# Mutating a minibinder against phycocyanin

Target, phycocyanin from Gemmatimonadota: MDAVTPSAEGRAASRLLAQKTELAHAVTEAMYAERPELLERYGETGRARCLEDLHFTLEHLVPAVDLGDASMFAGYVRWLDALLRARGVPTRDVLRSLELVEREVRARFPDDEADAVAPYVRAGIEVVT

Starting design, a 76-residue minibinder: SSAELAARIYRRMLEITREAEGISISLLEEVLEAFKEMAETIKKLLPEAYEEFLDIIEQLEEIIEERKEEAERAGQ

Folding the sequences together gives this model.
Amino acid sequence: MDAVTPSAEGRAASRLLAQKTELAHAVTEAMYAERPELLERYGETGRARCLEDLHFTLEHLVPAVDLGDASMFAGYVRWLDALLRARGVPTRDVLRSLELVEREVRARFPDDEADAVAPYVRAGIEVVT
Amino acid sequence: SSAELAARIYRRMLEITREAEGISISLLEEVLEAFKEMAETIKKLLPEAYEEFLDIIEQLEEIIEERKEEAERAGQ
């Protein structure tokens, strides 16, 4: 530990980086559990792509939280939504994945770290609603 | 570091954008403006990544101009 105590944002960013794979799997599982018809719609290939996209989304969330800049994540989500709409994925699926990211972070992180992450995820939610 | 991670992510976004079909020019311009706004934050907080981030912005500008030229040739 350096002589400086890490902020809740710094600790949350470190935890996001350490847990991004576990979170991506958890969100993907939750999404397909609540909407089993997505497997018929997108197939197993679509589920794997969802997992890859969530990996990338969580990777982007790390520096946004660490740097304290919600516009970084919001810009990423605008890009993601445009890309996925061009590929036939409706915005509601992107929106739901972000809601599940917030939920899974809340379930796994200490409250102060989950509080630190939430505004950044919500900034992404806002740009697609 | 977060600067190195951010730069790698934006570079990957650029690659994906180059390969993507169907993204509107107006949406790409919105993303470009968001990247330009982030440049001020990166300059202040992550100055060691600033030059690389500007290069990414320039490449995104080039992609947008290429898409505009393609649209003009197609009569759009």

The site is mostly helical. The binder's first helix lies along target F56, E59, H60, V62 and P63 and reaches Y76, W79 and L83. Its second helix meets target W79, A82 and the loop residue D69.

All structures here are models, so every effect on binding is a prediction rather than a measurement. Each trial mutates one binder residue in the best design so far and is judged against that design.

## M38Q

What happens when methionine 38, in the second helix, becomes glutamine?

Result: M38Q is predicted to be tolerated, with no real change, and is not kept. Methionine only grazes target M72, whereas glutamine packs against it and hydrogen-bonds to target S71. The cost of taking an amide out of water may cancel these gains.

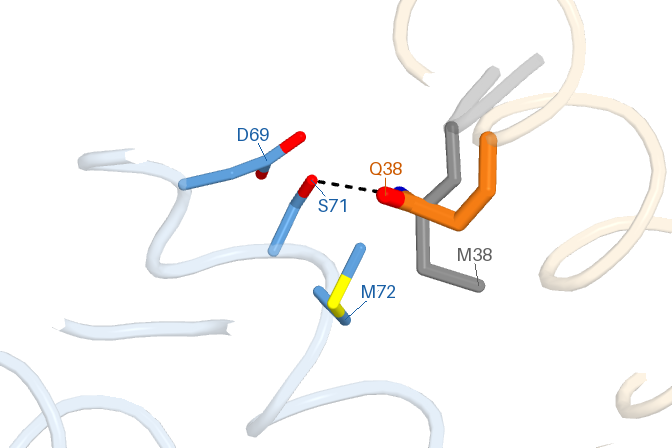
M38Q with the old side chain in gray, the new one in orange, and target D69, S71 and M72 in blue. In every panel, a dashed line is a polar contact in that particular model; only those that persist from model to model count as bonds in the text.

## E21Q

How does the design respond to glutamine for the loop glutamate at 21?

Result: The calculation is indifferent to E21Q, so glutamate stays. Neither side chain makes lasting contact with the target, which probably explains why removing the charge matters little.

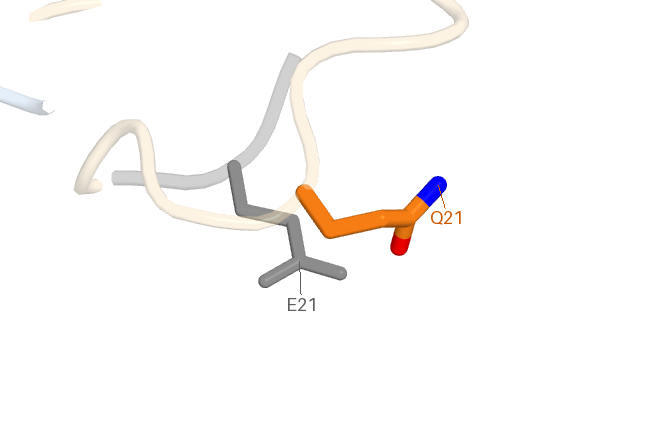
E21Q, with no target residue near enough to draw.

## I9L

What follows from exchanging isoleucine 9, in the first helix, for leucine?

Result: I9L is favored by the calculation and is carried forward. Both isomers pack against target F56, E59, H60 and P63, but binder M13 now reaches H60 too. Leucine branches farther from the backbone and suits helices better, so it may seat this stretch more comfortably.

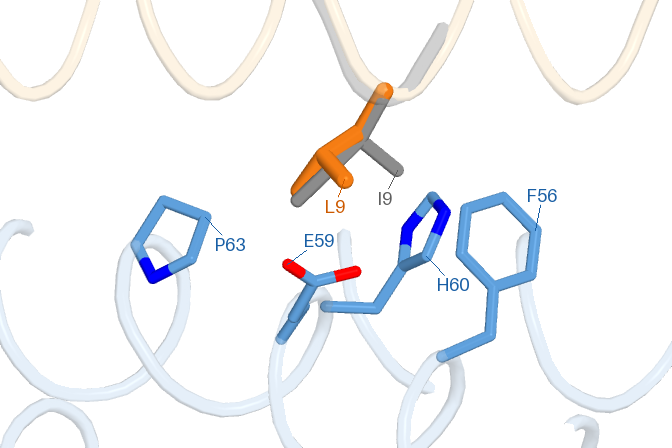
I9L beside target F56, E59, H60 and P63.

## L5I

And if leucine 5, a turn earlier, becomes isoleucine?

Result: L5I is predicted to be tolerated but brings no advantage, and leucine remains. Leucine rests on target V62 and P63, while isoleucine finds no steady partner. Losing that packing at no apparent cost suggests that it contributes little.

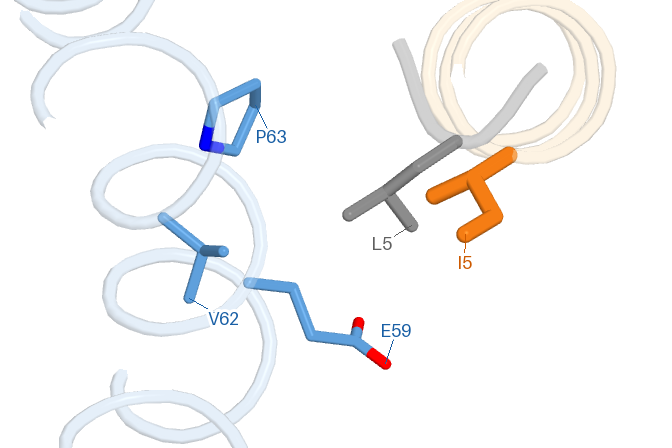
L5I near target E59, V62 and P63.

## Y10N

What does asparagine do in place of tyrosine 10, in the first helix?

Result: The calculation rates Y10N about level with the best design so far, which stands. The tyrosine ring lies against target H60, and the shorter asparagine only brushes it. The ring therefore seems dispensable here.

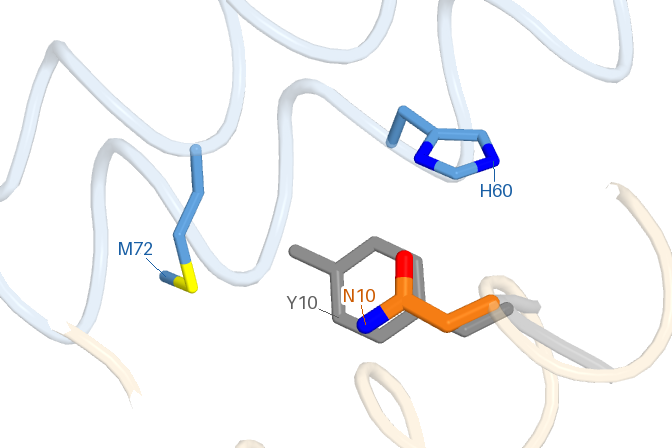
Y10N with target H60 and M72.

## R12Y

How does tyrosine compare with arginine at 12, in the first helix?

Result: R12Y is disfavored by the calculation and is dropped. Both residues pack against target F56, so the contacts do not explain the decline. Arginine's flexible, charged side chain may suit that aromatic surface better than a rigid ring.

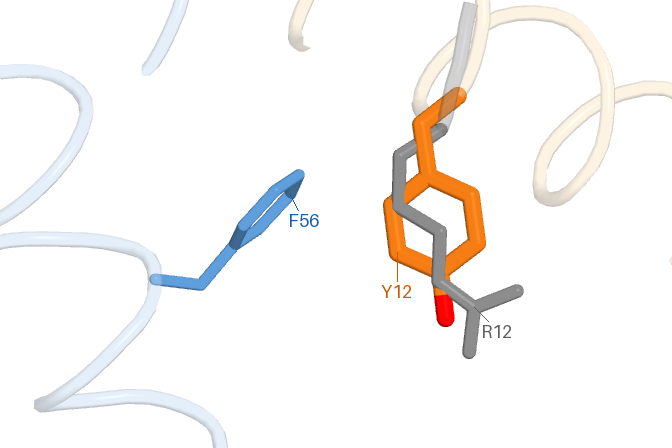
R12Y next to target F56.

## L9V

What happens with valine in place of leucine 9?

Result: L9V is predicted to be damaging, so leucine stays. Valine retains target F56, E59 and H60 but loses P63. Binder M13 also leaves target H60, and binder S2 leaves target L67. A shorter side chain, branched next to the backbone, probably fills this spot less well.

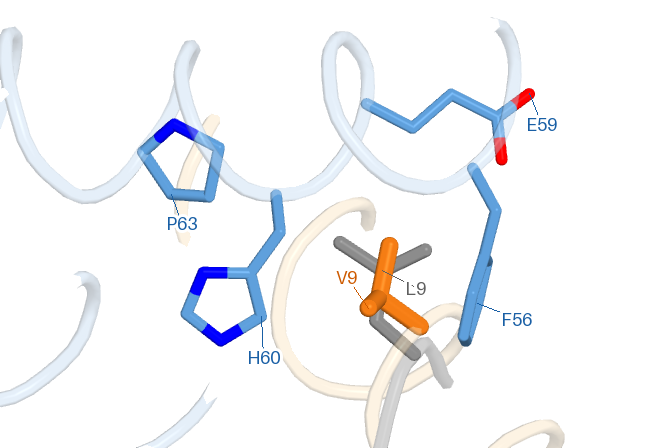
L9V among target F56, E59, H60 and P63.

## T41A

What comes of replacing threonine 41, in the second helix, with alanine?

Result: T41A is predicted to be advantageous and joins I9L in the best design so far. Threonine packs against target D69 and hydrogen-bonds to it, while alanine only skims D69, S71 and M72. Binder L27 and F35 gain packing on target A86 and W79 respectively, although binder I23 and M38 lose target L83 and M72. Giving up the hydrogen bond may let the helix settle better overall.

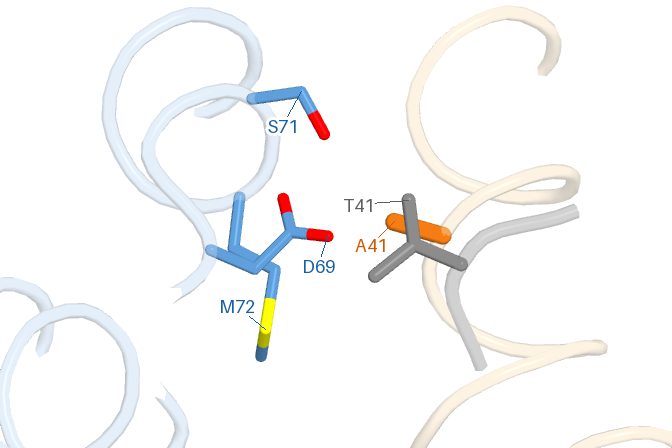
T41A facing target D69, S71 and M72.

## M13F

How does the first helix respond when methionine 13 becomes phenylalanine?

Result: The calculation strongly disfavors M13F, and it is discarded. Methionine fits among target F56, H60, Y76 and W79, but phenylalanine keeps only W79, and the binder shifts position. Binder E30 trades its salt bridge with target R85 for one with R78. A flexible chain can probably follow this aromatic pocket where a rigid ring cannot.

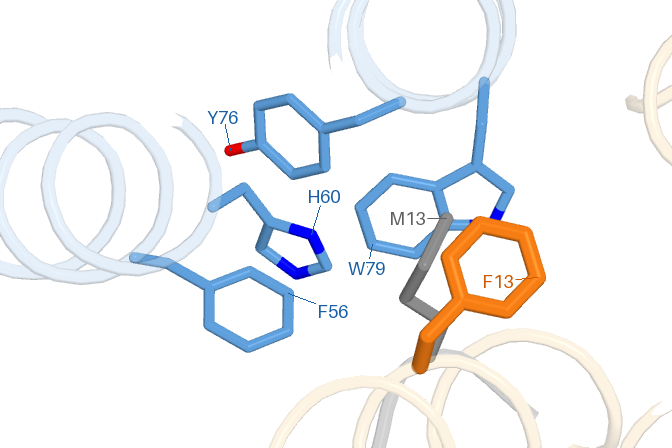
M13F with target F56, H60, Y76 and W79.

## L9Q

What does glutamine do in place of leucine 9?

Result: L9Q is predicted to be severely damaging and is not kept. Glutamine preserves the packing on target F56, E59 and H60 and adds a hydrogen bond to E59, but binder L5 loses target V62, among other rearrangements. One new bond probably cannot repay putting a polar amide where leucine offers a nonpolar surface.

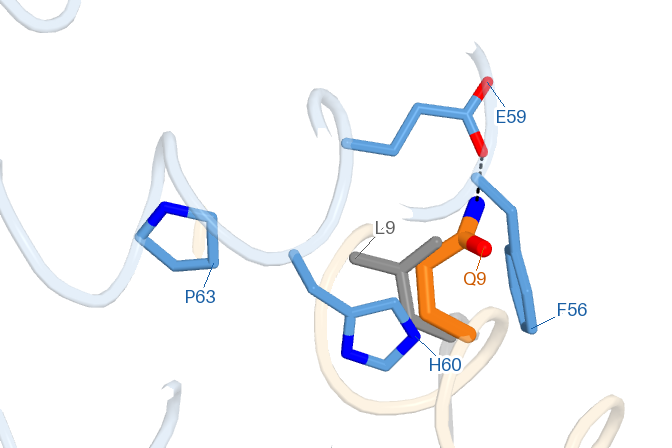
L9Q beside target F56, E59, H60 and P63.

## L9V with A41 present

How does valine at 9 fare now that position 41 is alanine?

Result: This time L9V is heavily disfavored by the calculation, and leucine remains. Both residues touch target F56, E59 and H60, yet binder M13 again loses H60, and binder E30 loses its salt bridge to target R85. Gains elsewhere, including a hydrogen bond from binder Y10 to the backbone of target M72, apparently do not compensate.

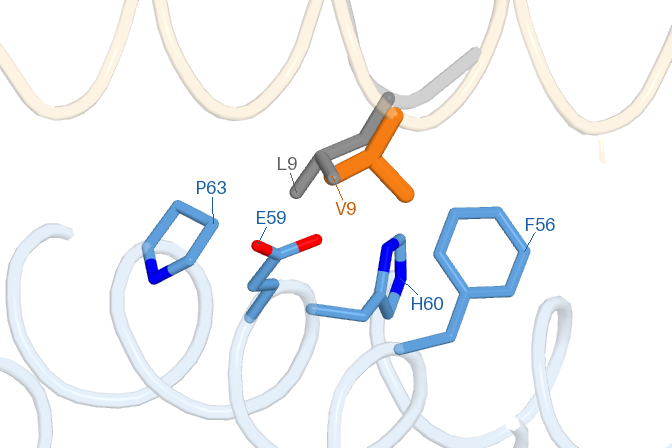
L9V with target F56, E59, H60 and P63.

## F35L

What if phenylalanine 35, in the second helix, becomes leucine?

Result: The calculation disfavors F35L, so the ring is retained. Phenylalanine packs against target W79, while leucine has no steady target contact. Although binder I23 regains target L83, the reach and broad face of the ring appear to be worth more.

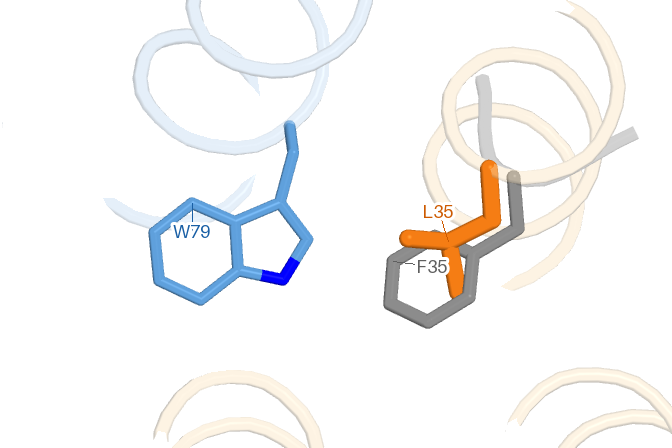
F35L near target W79.

## E33A

What follows when glutamate 33, in the second helix, becomes alanine?

Result: E33A is predicted to be highly advantageous and is carried forward with I9L and T41A. Glutamate only grazes target R78, and alanine has no lasting contact. Elsewhere, binder R8 forms a salt bridge with target E59 while nearing the like-charged K20, and binder I23 gains target A82. Some packing is lost, including binder M13 on target Y76. These contacts do not clearly explain so large a gain; alanine may help indirectly by steadying the helix.

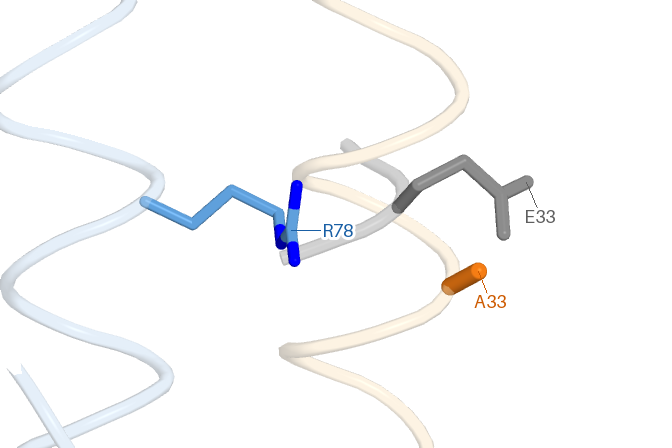
E33A near target R78.

## S1F

What does phenylalanine do in place of the N-terminal serine?

Result: S1F is strongly disfavored by the calculation and is set aside. Serine has no steady partner, whereas the ring packs against target P63. However, binder S2 loses its hydrogen bond to target D66, and binder L5 leaves target V62. The added bulk may displace the start of the helix.

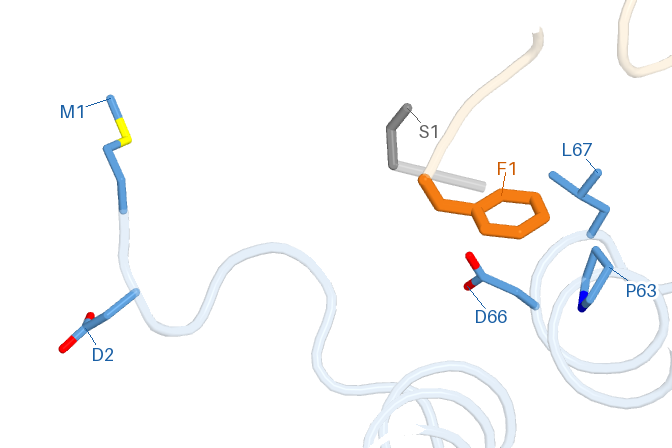
S1F with target M1, D2, P63, D66 and L67.

## A41S

How does serine compare with alanine at 41?

Result: The predicted damage from A41S is large, so alanine stays. Serine replaces light contact with target D69, S71 and M72 by a hydrogen bond to D69. Meanwhile, binder R8 loses target E59 and binder I23 loses target A82. Serine and threonine both bond to D69 and both trail alanine, suggesting that a hydroxyl here costs more than it returns.

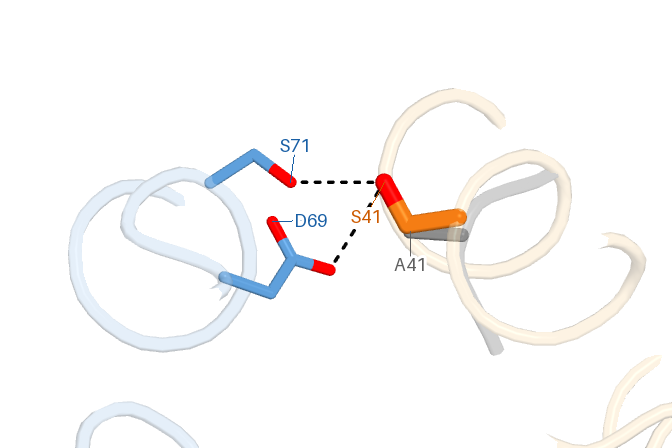
A41S facing target D69 and S71.

## M38I

What happens when methionine 38 becomes isoleucine?

Result: M38I is predicted to be very damaging and is dropped. Methionine now packs against target S71, M72 and G75, while isoleucine just brushes M72. Binder L27 and V31 also lose target R85 and R78 respectively. Since glutamine was tolerated in the starting design, a long, flexible side chain may matter more here than hydrophobicity.

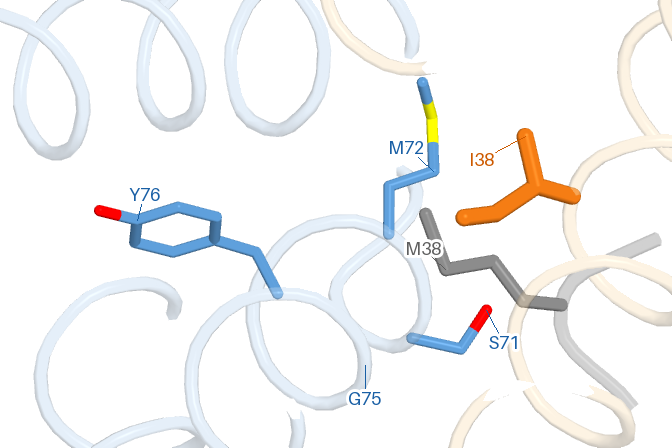
M38I with target S71, M72, G75 and Y76.

## L9I

What comes of returning position 9 to isoleucine?

Result: The calculation disfavors L9I by a wide margin, and leucine is kept. Both isomers touch target F56, E59 and H60, but binder M13 loses H60 and binder R8 loses its salt bridge to E59. As with valine, branching next to the backbone may disturb how neighboring residues sit.

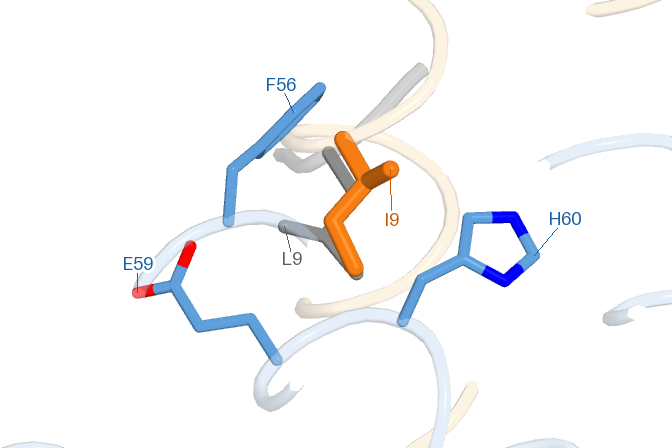
L9I beside target F56, E59 and H60.

## I23L

And if isoleucine 23, in the loop between the first two helices, becomes leucine?

Result: I23L is predicted to be strongly damaging, so isoleucine remains. Leucine keeps target L83 but exchanges A82 for A86. Binder L27 loses target R85, and the salt bridge from binder R8 to target E59 disappears. Isoleucine's shape may position the loop better, though the contacts only partly account for the size of the loss.

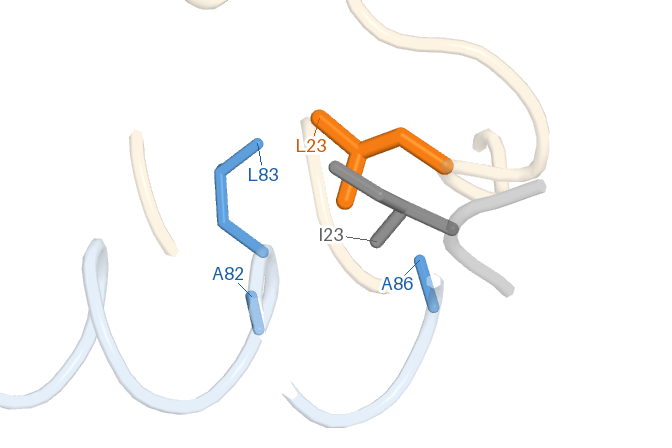
I23L among target A82, L83 and A86.

## The resulting design

The best design overall carries I9L, E33A and T41A. The calculation favors it over the start by a large margin, and its interface is predicted with confidence.

Final sequence: SSAELAARLYRRMLEITREAEGISISLLEEVLAAFKEMAEAIKKLLPEAYEEFLDIIEQLEEIIEERKEEAERAGQ

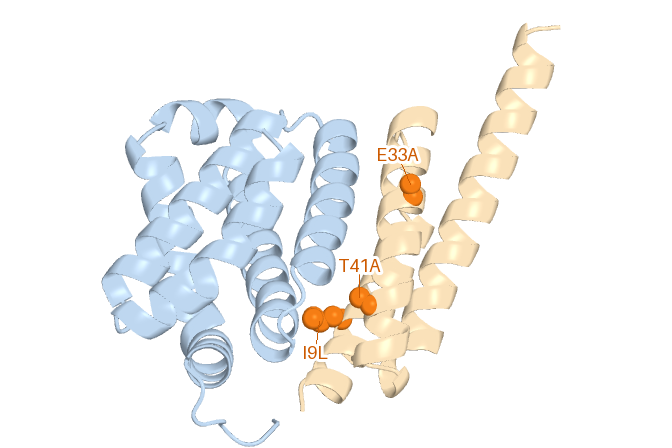
The final complex, with the target in pale blue, the binder in pale orange and the mutated side chains as orange spheres.

## What this target wants from a binder

The predictions favor carefully shaped nonpolar side chains on the target's aromatic patch. Binder position 9 prefers leucine against target F56, E59 and H60, and position 13 prefers flexible methionine against F56, H60 and W79. Arginine does better than tyrosine at 12, beside target F56.

Farther along the binder, the predictions favor isoleucine at 23 on target A82 and L83, phenylalanine at 35 on target W79, and a long, flexible residue at 38 near target S71, M72 and G75. Alanine is preferred at 33 and 41, where it makes little or no contact.

The modeled interface also includes salt bridges from binder R8 and E30 to target E59 and R78, and hydrogen bonds from binder S2 and T17 to target D66 and W79, though no trial mutates these residues. Binder positions 5, 10 and 21 tolerate the substitutions tried.

The predictions argue against isoleucine, valine or glutamine at 9, isoleucine at 38, leucine at 23 or 35, phenylalanine at 1 or 13, and a hydroxyl at 41. They give no reason to pursue hydrogen bonds for their own sake: those introduced at 9, 38 and 41 bring no predicted improvement.